Target: UPF0310 protein ASE16_10560

Target sequence: MRYNWNMAIRYWLGVVQQDHVLRGVAAGIAQVNHGAKAPLERMHQADGFVYYSPKTAFPDGEPLKQFTAIGRIADDEIYQTTQGPSMRGPAADFKPWRRRVEWEHDAEATPIRPLLPVLDFTRDKPDWGYQLRRGLIEITRHDFELIRRQMRRPSPDDPHAKPLGRRATMSR

Starting minibinder sequence: NAQEALRSFLADFDPEERETAKRRLKRWAGESHPAVKIAEYVYRQASGSSSVSSAAALAFLDQVDFDALDDD

Structure prediction before any mutation:
């Protein structure tokens, strides 16, 4: 059944404000580059996908600078919405393209700043944020897995309690 | 109100996407991490406030009649 062994898994970083990420997580979808189709055509089922959010909301939000959702492309379908938002005027003609994503719902947002020295796409790059203006970039497997590990780390506990032993045993 | 805020949150979705989101939000409303973050966002949109406790946000989301969301 697995006949396509030469299809290497690729990893993608999409740049979207957190408020739109929350909607995508709820519906199990991703959209990038203002709903463009071409960026989505480069992806295949099982590719890694992570969102980075510079701000909490578009257009009026607070600085955030965190990885906000992570998952895998669920299938090979790229679909266009059949109707725009239930809105008036020009927004009614906006019909973005989307892909389905299996989001890891237990992953928590994590700041990019502590990872800047160790991510391939940011290390030794003082202007690393310039790349993100593209809205979608390809990243290494190393970077995807490092971000994924940070987003899935155990939640901080009460300072008076140590998550020793019991948590490590249960994580097996 | 909670109903209107959640309708606005879901406004950009096709019917199938909206049903998926409603189903997930209803399932998550208990104690899921995604539900907490979504509830906080929806609460801030409805109230205009920049701050909210997670408990207040979840209580706000509990006011939603998910079966009536597509009614006007």
């Amino acid at each position: 059944m697995r006949y396509n062994w030469n299809m290497a898994i690729r990893y993608w970083l999409g740049v979207v404000q957190q408020d739109h990420v929350l909607r995508g997580v709820a519906a199990g979808i991703a959209q990038v580059n203002h709903g463009a189709k071409a960026p989505l055509e480069r992806m295949h089922q099982a590719d890694g996908f992570v969102y980075y959010s510079p701000k909490t909301a578009f257009p009026d939000g607070e600085p955030l600078k965190q990885f906000t959702a992570i998952g895998r492309i669920a299938d090979d379908e790229i679909y266009q919405t059949t109707q725009g938002p239930s809105m008036r005027g020009p927004a009614a003609d906006f019909k973005p393209w989307r892909r389905r994503v299996e989001w890891e719902h237990d992953a928590e947002a994590t700041p990019i700043r502590p990872l800047l020295p160790v991510l391939d796409f940011t290390r030794d790059k003082p202007d690393w944020g310039y790349q993100l203006r593209r809205g979608l970039i390809e990243i290494t497997r190393h970077d995807f897995e490092l971000i994924r590990r940070q987003m899935r780390r155990p939640s901080p506990d009460d300072p008076h309690a140590k998550p020793l032993g019991r948590r490590a045993t249960m994580s097996r | 109100n909670a109903q209107e805020a959640l309708r606005s949150f879901l406004a950009d979705f096709d019917p199938e996407e909206r049903e998926t989101a409603k189903r997930r939000l209803k399932r998550w409303a208990g104690e899921s991490h995604p539900a907490v973050k979504i509830a906080e966002y929806v609460y801030r949109q409805a109230s205009g406030s920049s701050s909210v406790s997670s408990a207040a946000a979840l209580a706000f989301l509990d006011q939603v009649d998910f079966d009536a969301l597509d009614d006007d």

All structures and binding effects here are computed predictions, not experimental measurements.

## Mutant 1

What do D14N, in a loop, and E17I, in helix 2, do to the starting binder?

Prediction: They are predicted to weaken binding greatly, leaving no reliable pose. Isoleucine cannot keep Glu17's salt bridge to target Arg98 or hydrogen bond to Tyr79. The starting design remains the parent sequence.

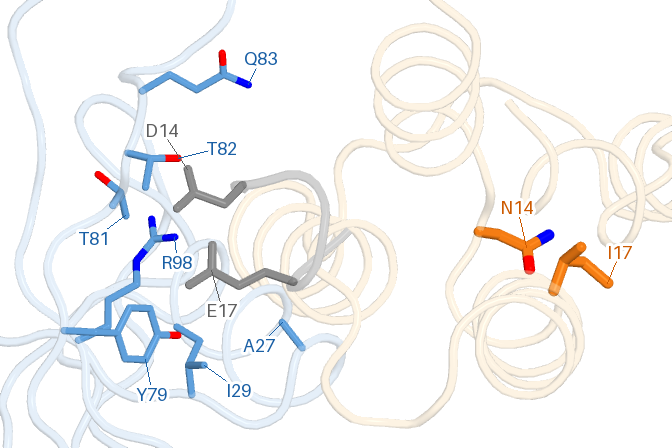
D14N and E17I overlaid on the parent pose near target Tyr79, Thr82 and Arg98, with old side chains gray, new ones orange and target residues blue. Throughout, dashed lines are the polar contacts of just the one model drawn; a bond that most other predictions lack is treated as absent in the text.

## Mutant 2

How do two lysines in helix 2, E17K and R24K, fare?

Prediction: The predicted effect is strongly negative, with docking uncertain. Lys17 may repel target Arg98, and Lys24 may lose Arg24's hydrogen bond to the target's Val25 backbone.

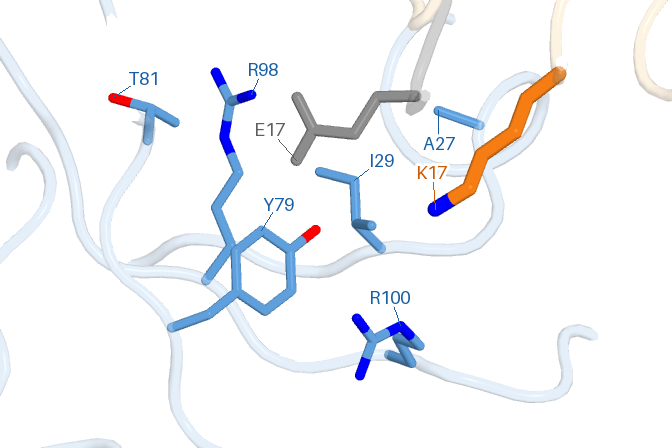
E17K overlaid on the parent pose near target Tyr79 and Arg98.

## Mutant 3

What follows from F9D in helix 1 and A21Q in helix 2?

Prediction: This mutant is expected to be a much weaker binder and cannot be placed reliably. Aspartate probably forfeits Phe9's packing against target Leu22, Arg23 and Ala26, while glutamine may crowd target Ala26 and Ala27.

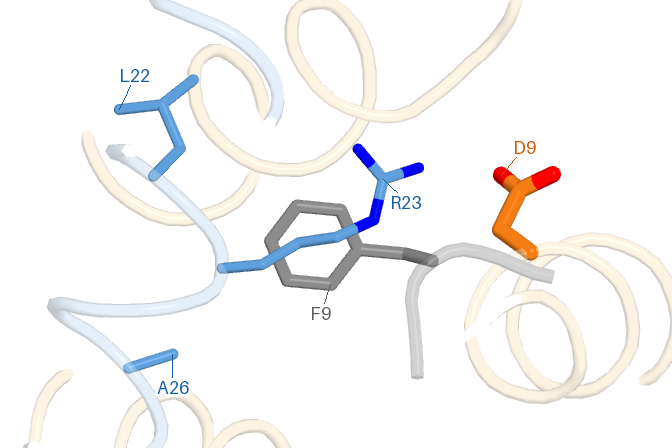
F9D overlaid on the parent pose beside target Leu22, Arg23 and Ala26.

## Mutant 4

What happens with D14S and E17F?

Prediction: Binding is predicted to weaken sharply, and no convincing complex emerges. Phenylalanine offers bulk but no charge to pair with target Arg98, a plausible cause.

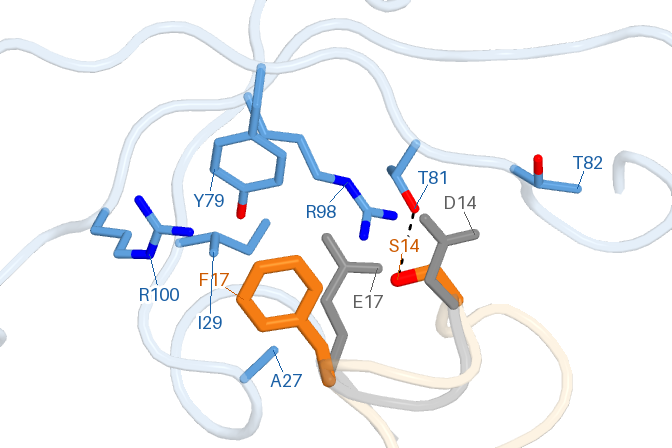
E17F and D14S near target Tyr79, Thr82 and Arg98.

## Mutant 5

How does F9Q combine with the loop mutation A11Y?

Prediction: A much weaker binder is expected, its position unresolved. Ala11 only grazes target Pro85, so losing Phe9's hydrophobic ring seems the likelier cause.

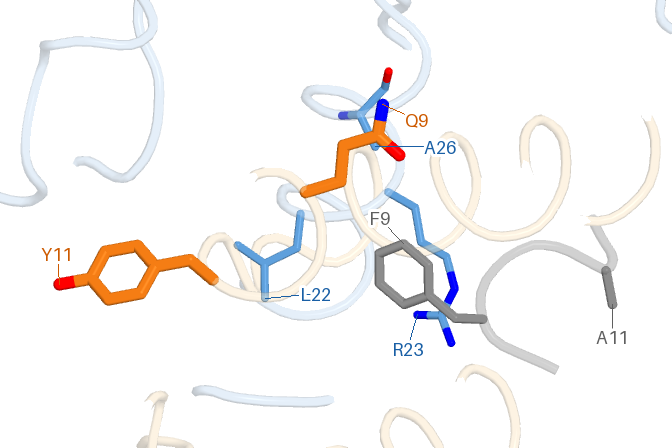
F9Q and A11Y overlaid on the parent pose, with target Leu22, Arg23 and Ala26.

## Mutant 6

What do H33R and Y41H, both in helix 3, do?

Prediction: They are predicted to strengthen binding. Where His33 only brushes the target, the longer, positive Arg33 lies against target Asp106, Ala107 and Glu108, forms a salt bridge with Asp158, and hydrogen-bonds to the His105 and Arg153 backbones. His41 still meets target Asp19 and Leu22 but loses Tyr41's hydrogen bond to Arg23. Neither mutation is tested alone, and both enter the parent sequence.

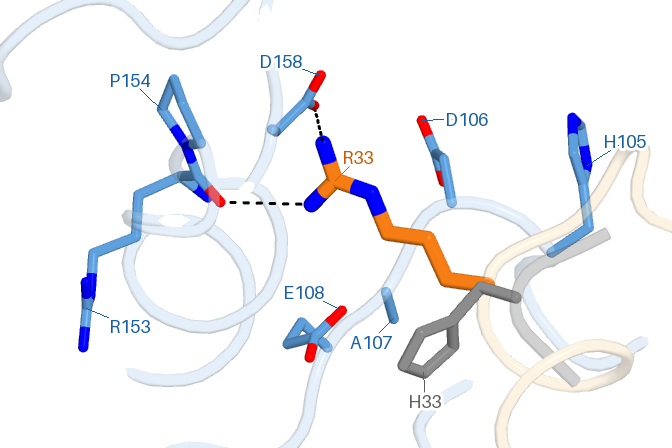
H33R beside target His105, Asp106, Glu108, Arg153 and Asp158.

## Mutant 7

What comes of S32A in a loop and I38M in helix 3?

Prediction: The predicted effect is strongly negative, without a dependable pose. Flexible methionine may fit target Leu22 and Ala26 less well than branched Ile38, and Ser32's contact with target His105 may also suffer.

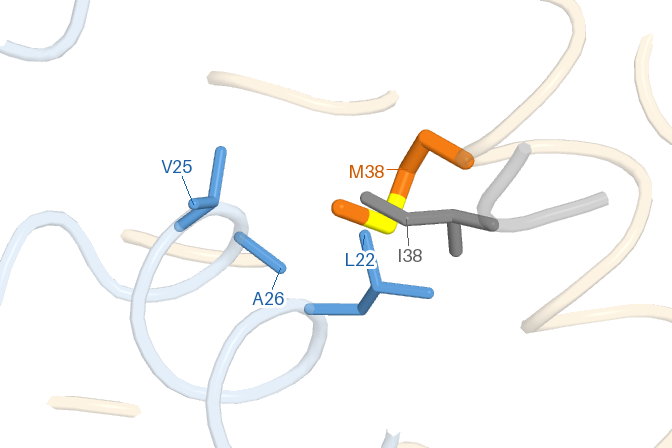
I38M near target Leu22, Val25 and Ala26.

## Mutant 8

How do F13R in a loop and L25F in helix 2 affect binding?

Prediction: They are predicted to weaken it greatly, leaving the docking unclear. Arginine puts positive charge where Phe13 rests against target Arg23 and Arg98, and Phe25 may crowd target Ala26.

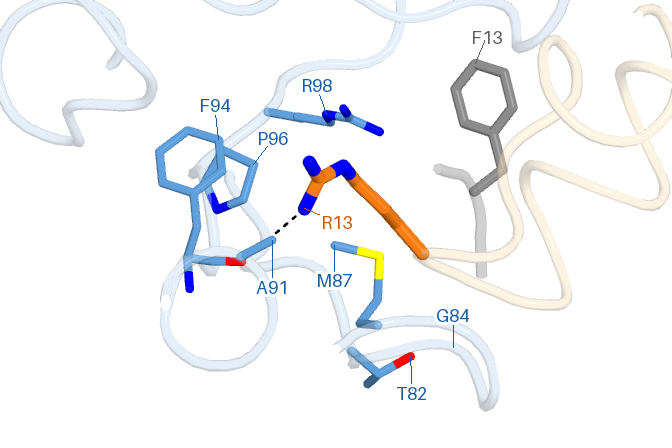
F13R with target Thr82, Phe94 and Arg98.

## Mutant 9

What is the effect of A21N with I38V?

Prediction: This is expected to be a far weaker binder, with no settled placement. Both original residues touch target Ala26, where asparagine may be too large and polar, and valine too short.

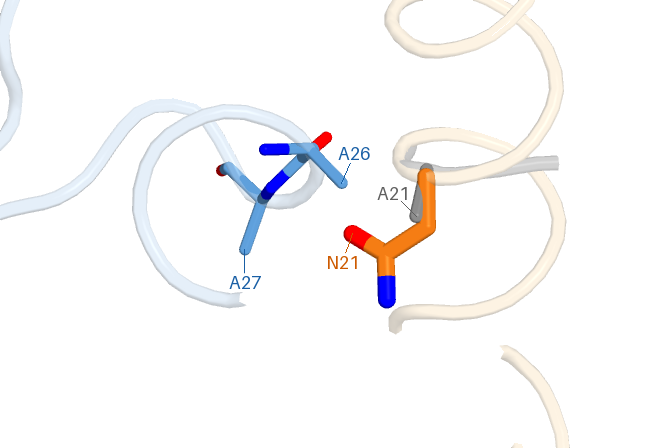
A21N facing target Ala26 and Ala27.

## Mutant 10

What about D14T and L25M?

Prediction: The predicted effect is negative. Thr14 still touches target Thr81 but lacks Asp14's hydrogen bonds to Thr82 and Gln83. Met25 hardly reaches target Ala26, and binder Phe13 loses contact with target Ile29 and Arg98.

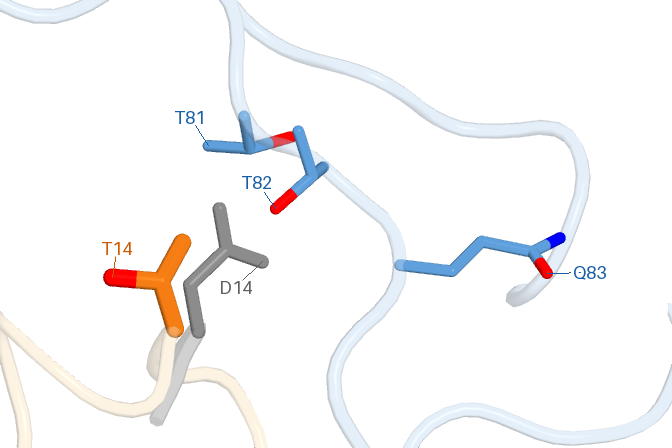
D14T beside target Thr81, Thr82 and Gln83.

## Mutant 11

How do D14A and L25F compare with the parent sequence?

Prediction: A much weaker binder is expected, and its pose is uncertain. Alanine's side chain cannot hydrogen-bond to the target's Thr82 loop, and Phe25 may again be too bulky.

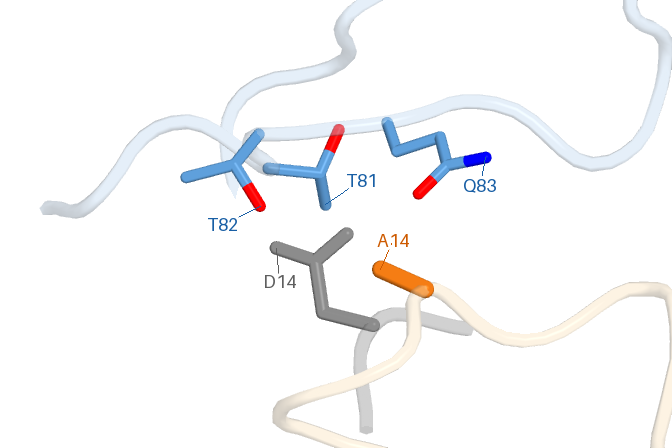
D14A near target Thr81, Thr82 and Gln83.

## Mutant 12

What results from F13D and R33N?

Prediction: The pair is predicted to weaken binding severely, giving no trustworthy complex. It probably disturbs two patches, removing both Phe13's aromatic packing and Arg33's reach and charge.

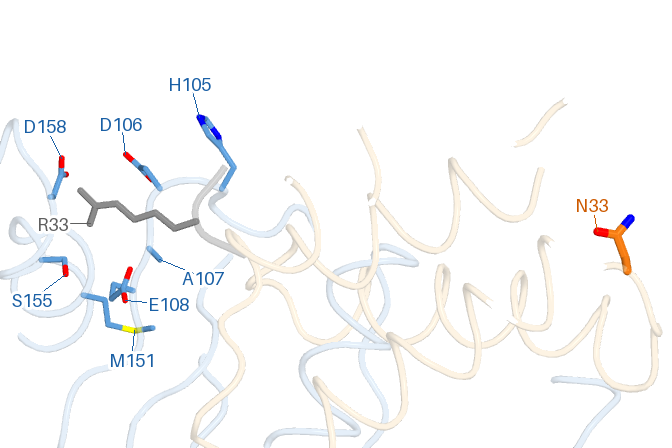
R33N overlaid on the parent pose near target His105, Glu108 and Asp158.

## Mutant 13

What do E31R in a loop and P34Q in helix 3 do?

Prediction: This mutant is expected to be a much stronger binder. Gln34 keeps proline's packing against target Val25 and His105 and adds hydrogen bonds to the Thr68 and Ala107 backbones. Its own backbone, now carrying the NH that proline lacks, bonds to that of target His105. Binder Ser32 also gains a bond there, although Arg24 loses its bond to target Val25 and Leu25 its contact with Ala26.

Position 31 makes no lasting contact before or after, so Gln34 is the likelier contributor, though it is not tested alone. Both mutations join the parent sequence.

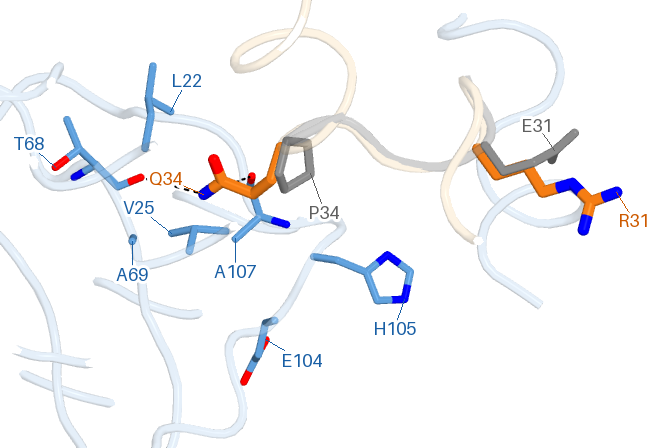
P34Q and E31R with target Val25, Thr68, His105 and Ala107.

## Mutant 14

How do the neighboring loop mutations F13L and D14S fare?

Prediction: The predicted effect is roughly neutral. Leu13 keeps only target Ala27 among Phe13's partners, and Ser14 loses Asp14's hydrogen bonds. New links may compensate: binder Asp12 forms a salt bridge with target Arg23, and binder Arg24 bonds to the target's Val25 and Ala26 backbones. The parent sequence is retained.

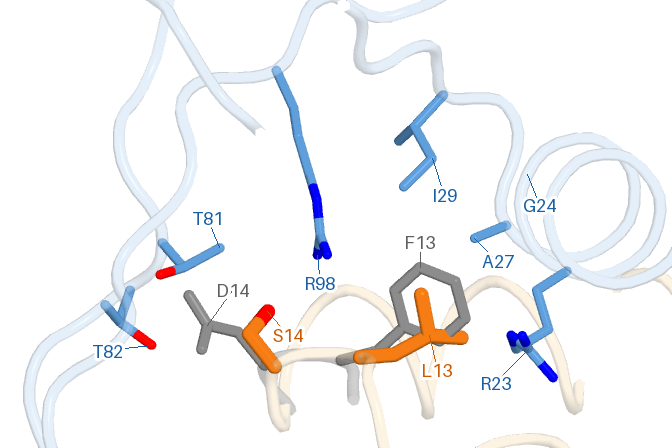
F13L and D14S near target Arg23, Ala27, Thr82 and Arg98.

## Mutant 15

What happens with R31F and S32G?

Prediction: They are predicted to weaken binding. Glycine loses Ser32's hydrogen bond to the target's His105 backbone and may loosen the loop. Phe31, like Arg31, finds no consistent partner.

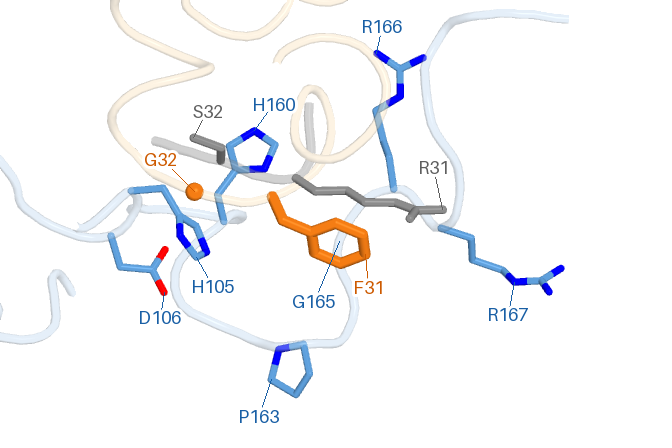
R31F and S32G with target His105 and Asp106.

## Mutant 16

What follows from E17K and Q34I?

Prediction: The predicted effect is strongly negative, with no clear binding mode. Lys17 would face the like-charged target Arg98, and isoleucine lacks Gln34's amide for bonding to the target backbone.

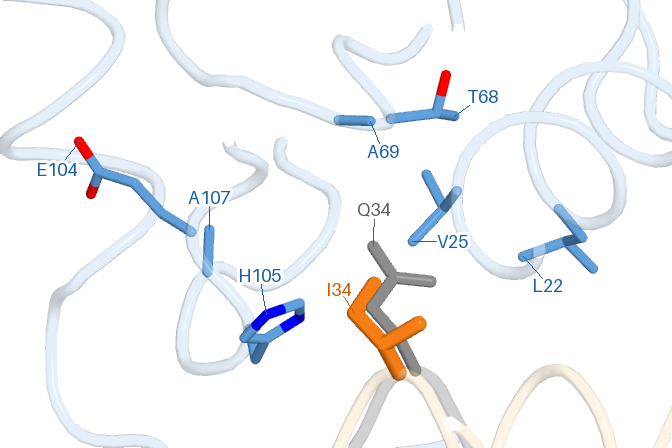
Q34I near target Thr68, His105 and Ala107.

## Mutant 17

How does the binder respond to F9I and E17M?

Prediction: It is expected to be a far weaker binder and has no assured position. Isoleucine, though hydrophobic, may not replace Phe9's flat ring, and methionine cannot form the salt bridge with target Arg98.

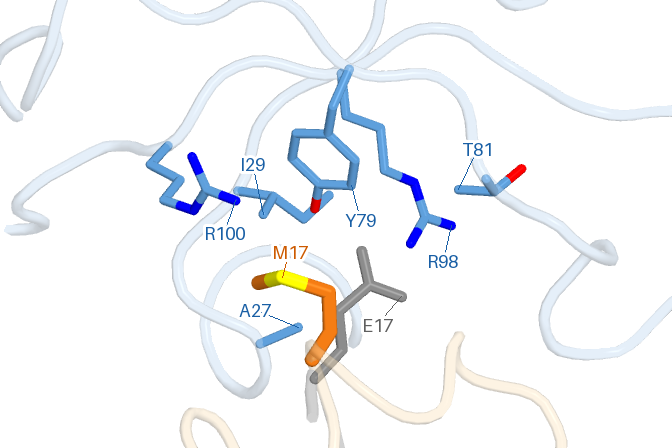
E17M beside target Tyr79 and Arg98.

## Mutant 18

What do A21G and the loop mutation G30Y do?

Prediction: They are predicted to weaken binding greatly. Lacking alanine's methyl group, Gly21 scarcely meets target Ala26 and Ala27 and may destabilize helix 2. Binder Ser32 also loses its bond to target His105. Position 30 has no stable partner either way, so contacts cannot explain any part it plays.

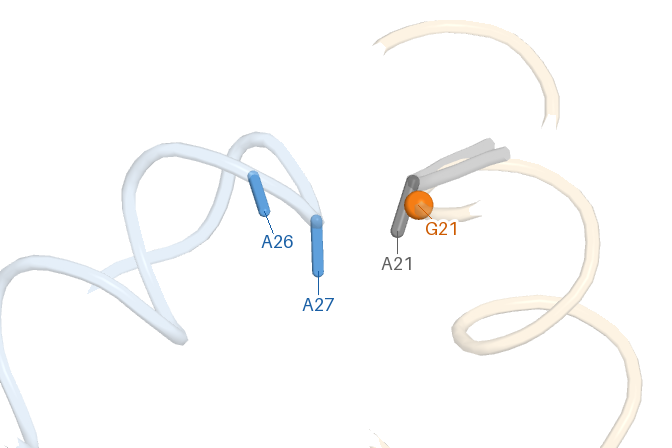
A21G facing target Ala26 and Ala27.

## What this target wants

The best predicted binder is mutant 13, which carries E31R, H33R, P34Q and Y41H and is expected to bind much more strongly than the starting design.

Final sequence: NAQEALRSFLADFDPEERETAKRRLKRWAGRSRQAVKIAEHVYRQASGSSSVSSAAALAFLDQVDFDALDDD

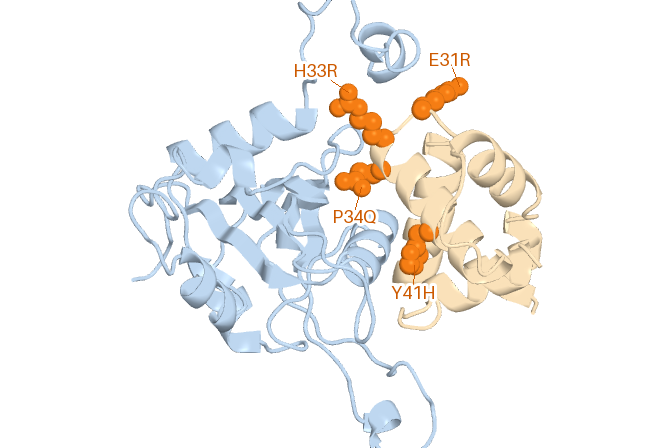
The final complex, with the target pale blue, the binder pale orange and side chains that differ from the start as orange spheres.

Because mutations come in pairs, lessons about single positions are inferences. Against the target helix spanning Leu22 to Ala27, the predictions favor closely fitting nonpolar binder residues: aromatic Phe9, small Ala21 and branched Ile38. Opposite target Tyr79 and Arg98, they favor acidic Glu17. Along target His105 to Glu108, they favor hydrogen bonds to the backbone, supplied by small, polar Ser32, long, positive Arg33 and amide-bearing Gln34.

Binder Phe13 and Asp14 add packing and hydrogen bonds, although leucine and serine together are tolerated in the final design. The predictions argue against charge at binder position 13, losing the ring at 9 or the acid at 17, resizing 21, and placing an aromatic ring at 25.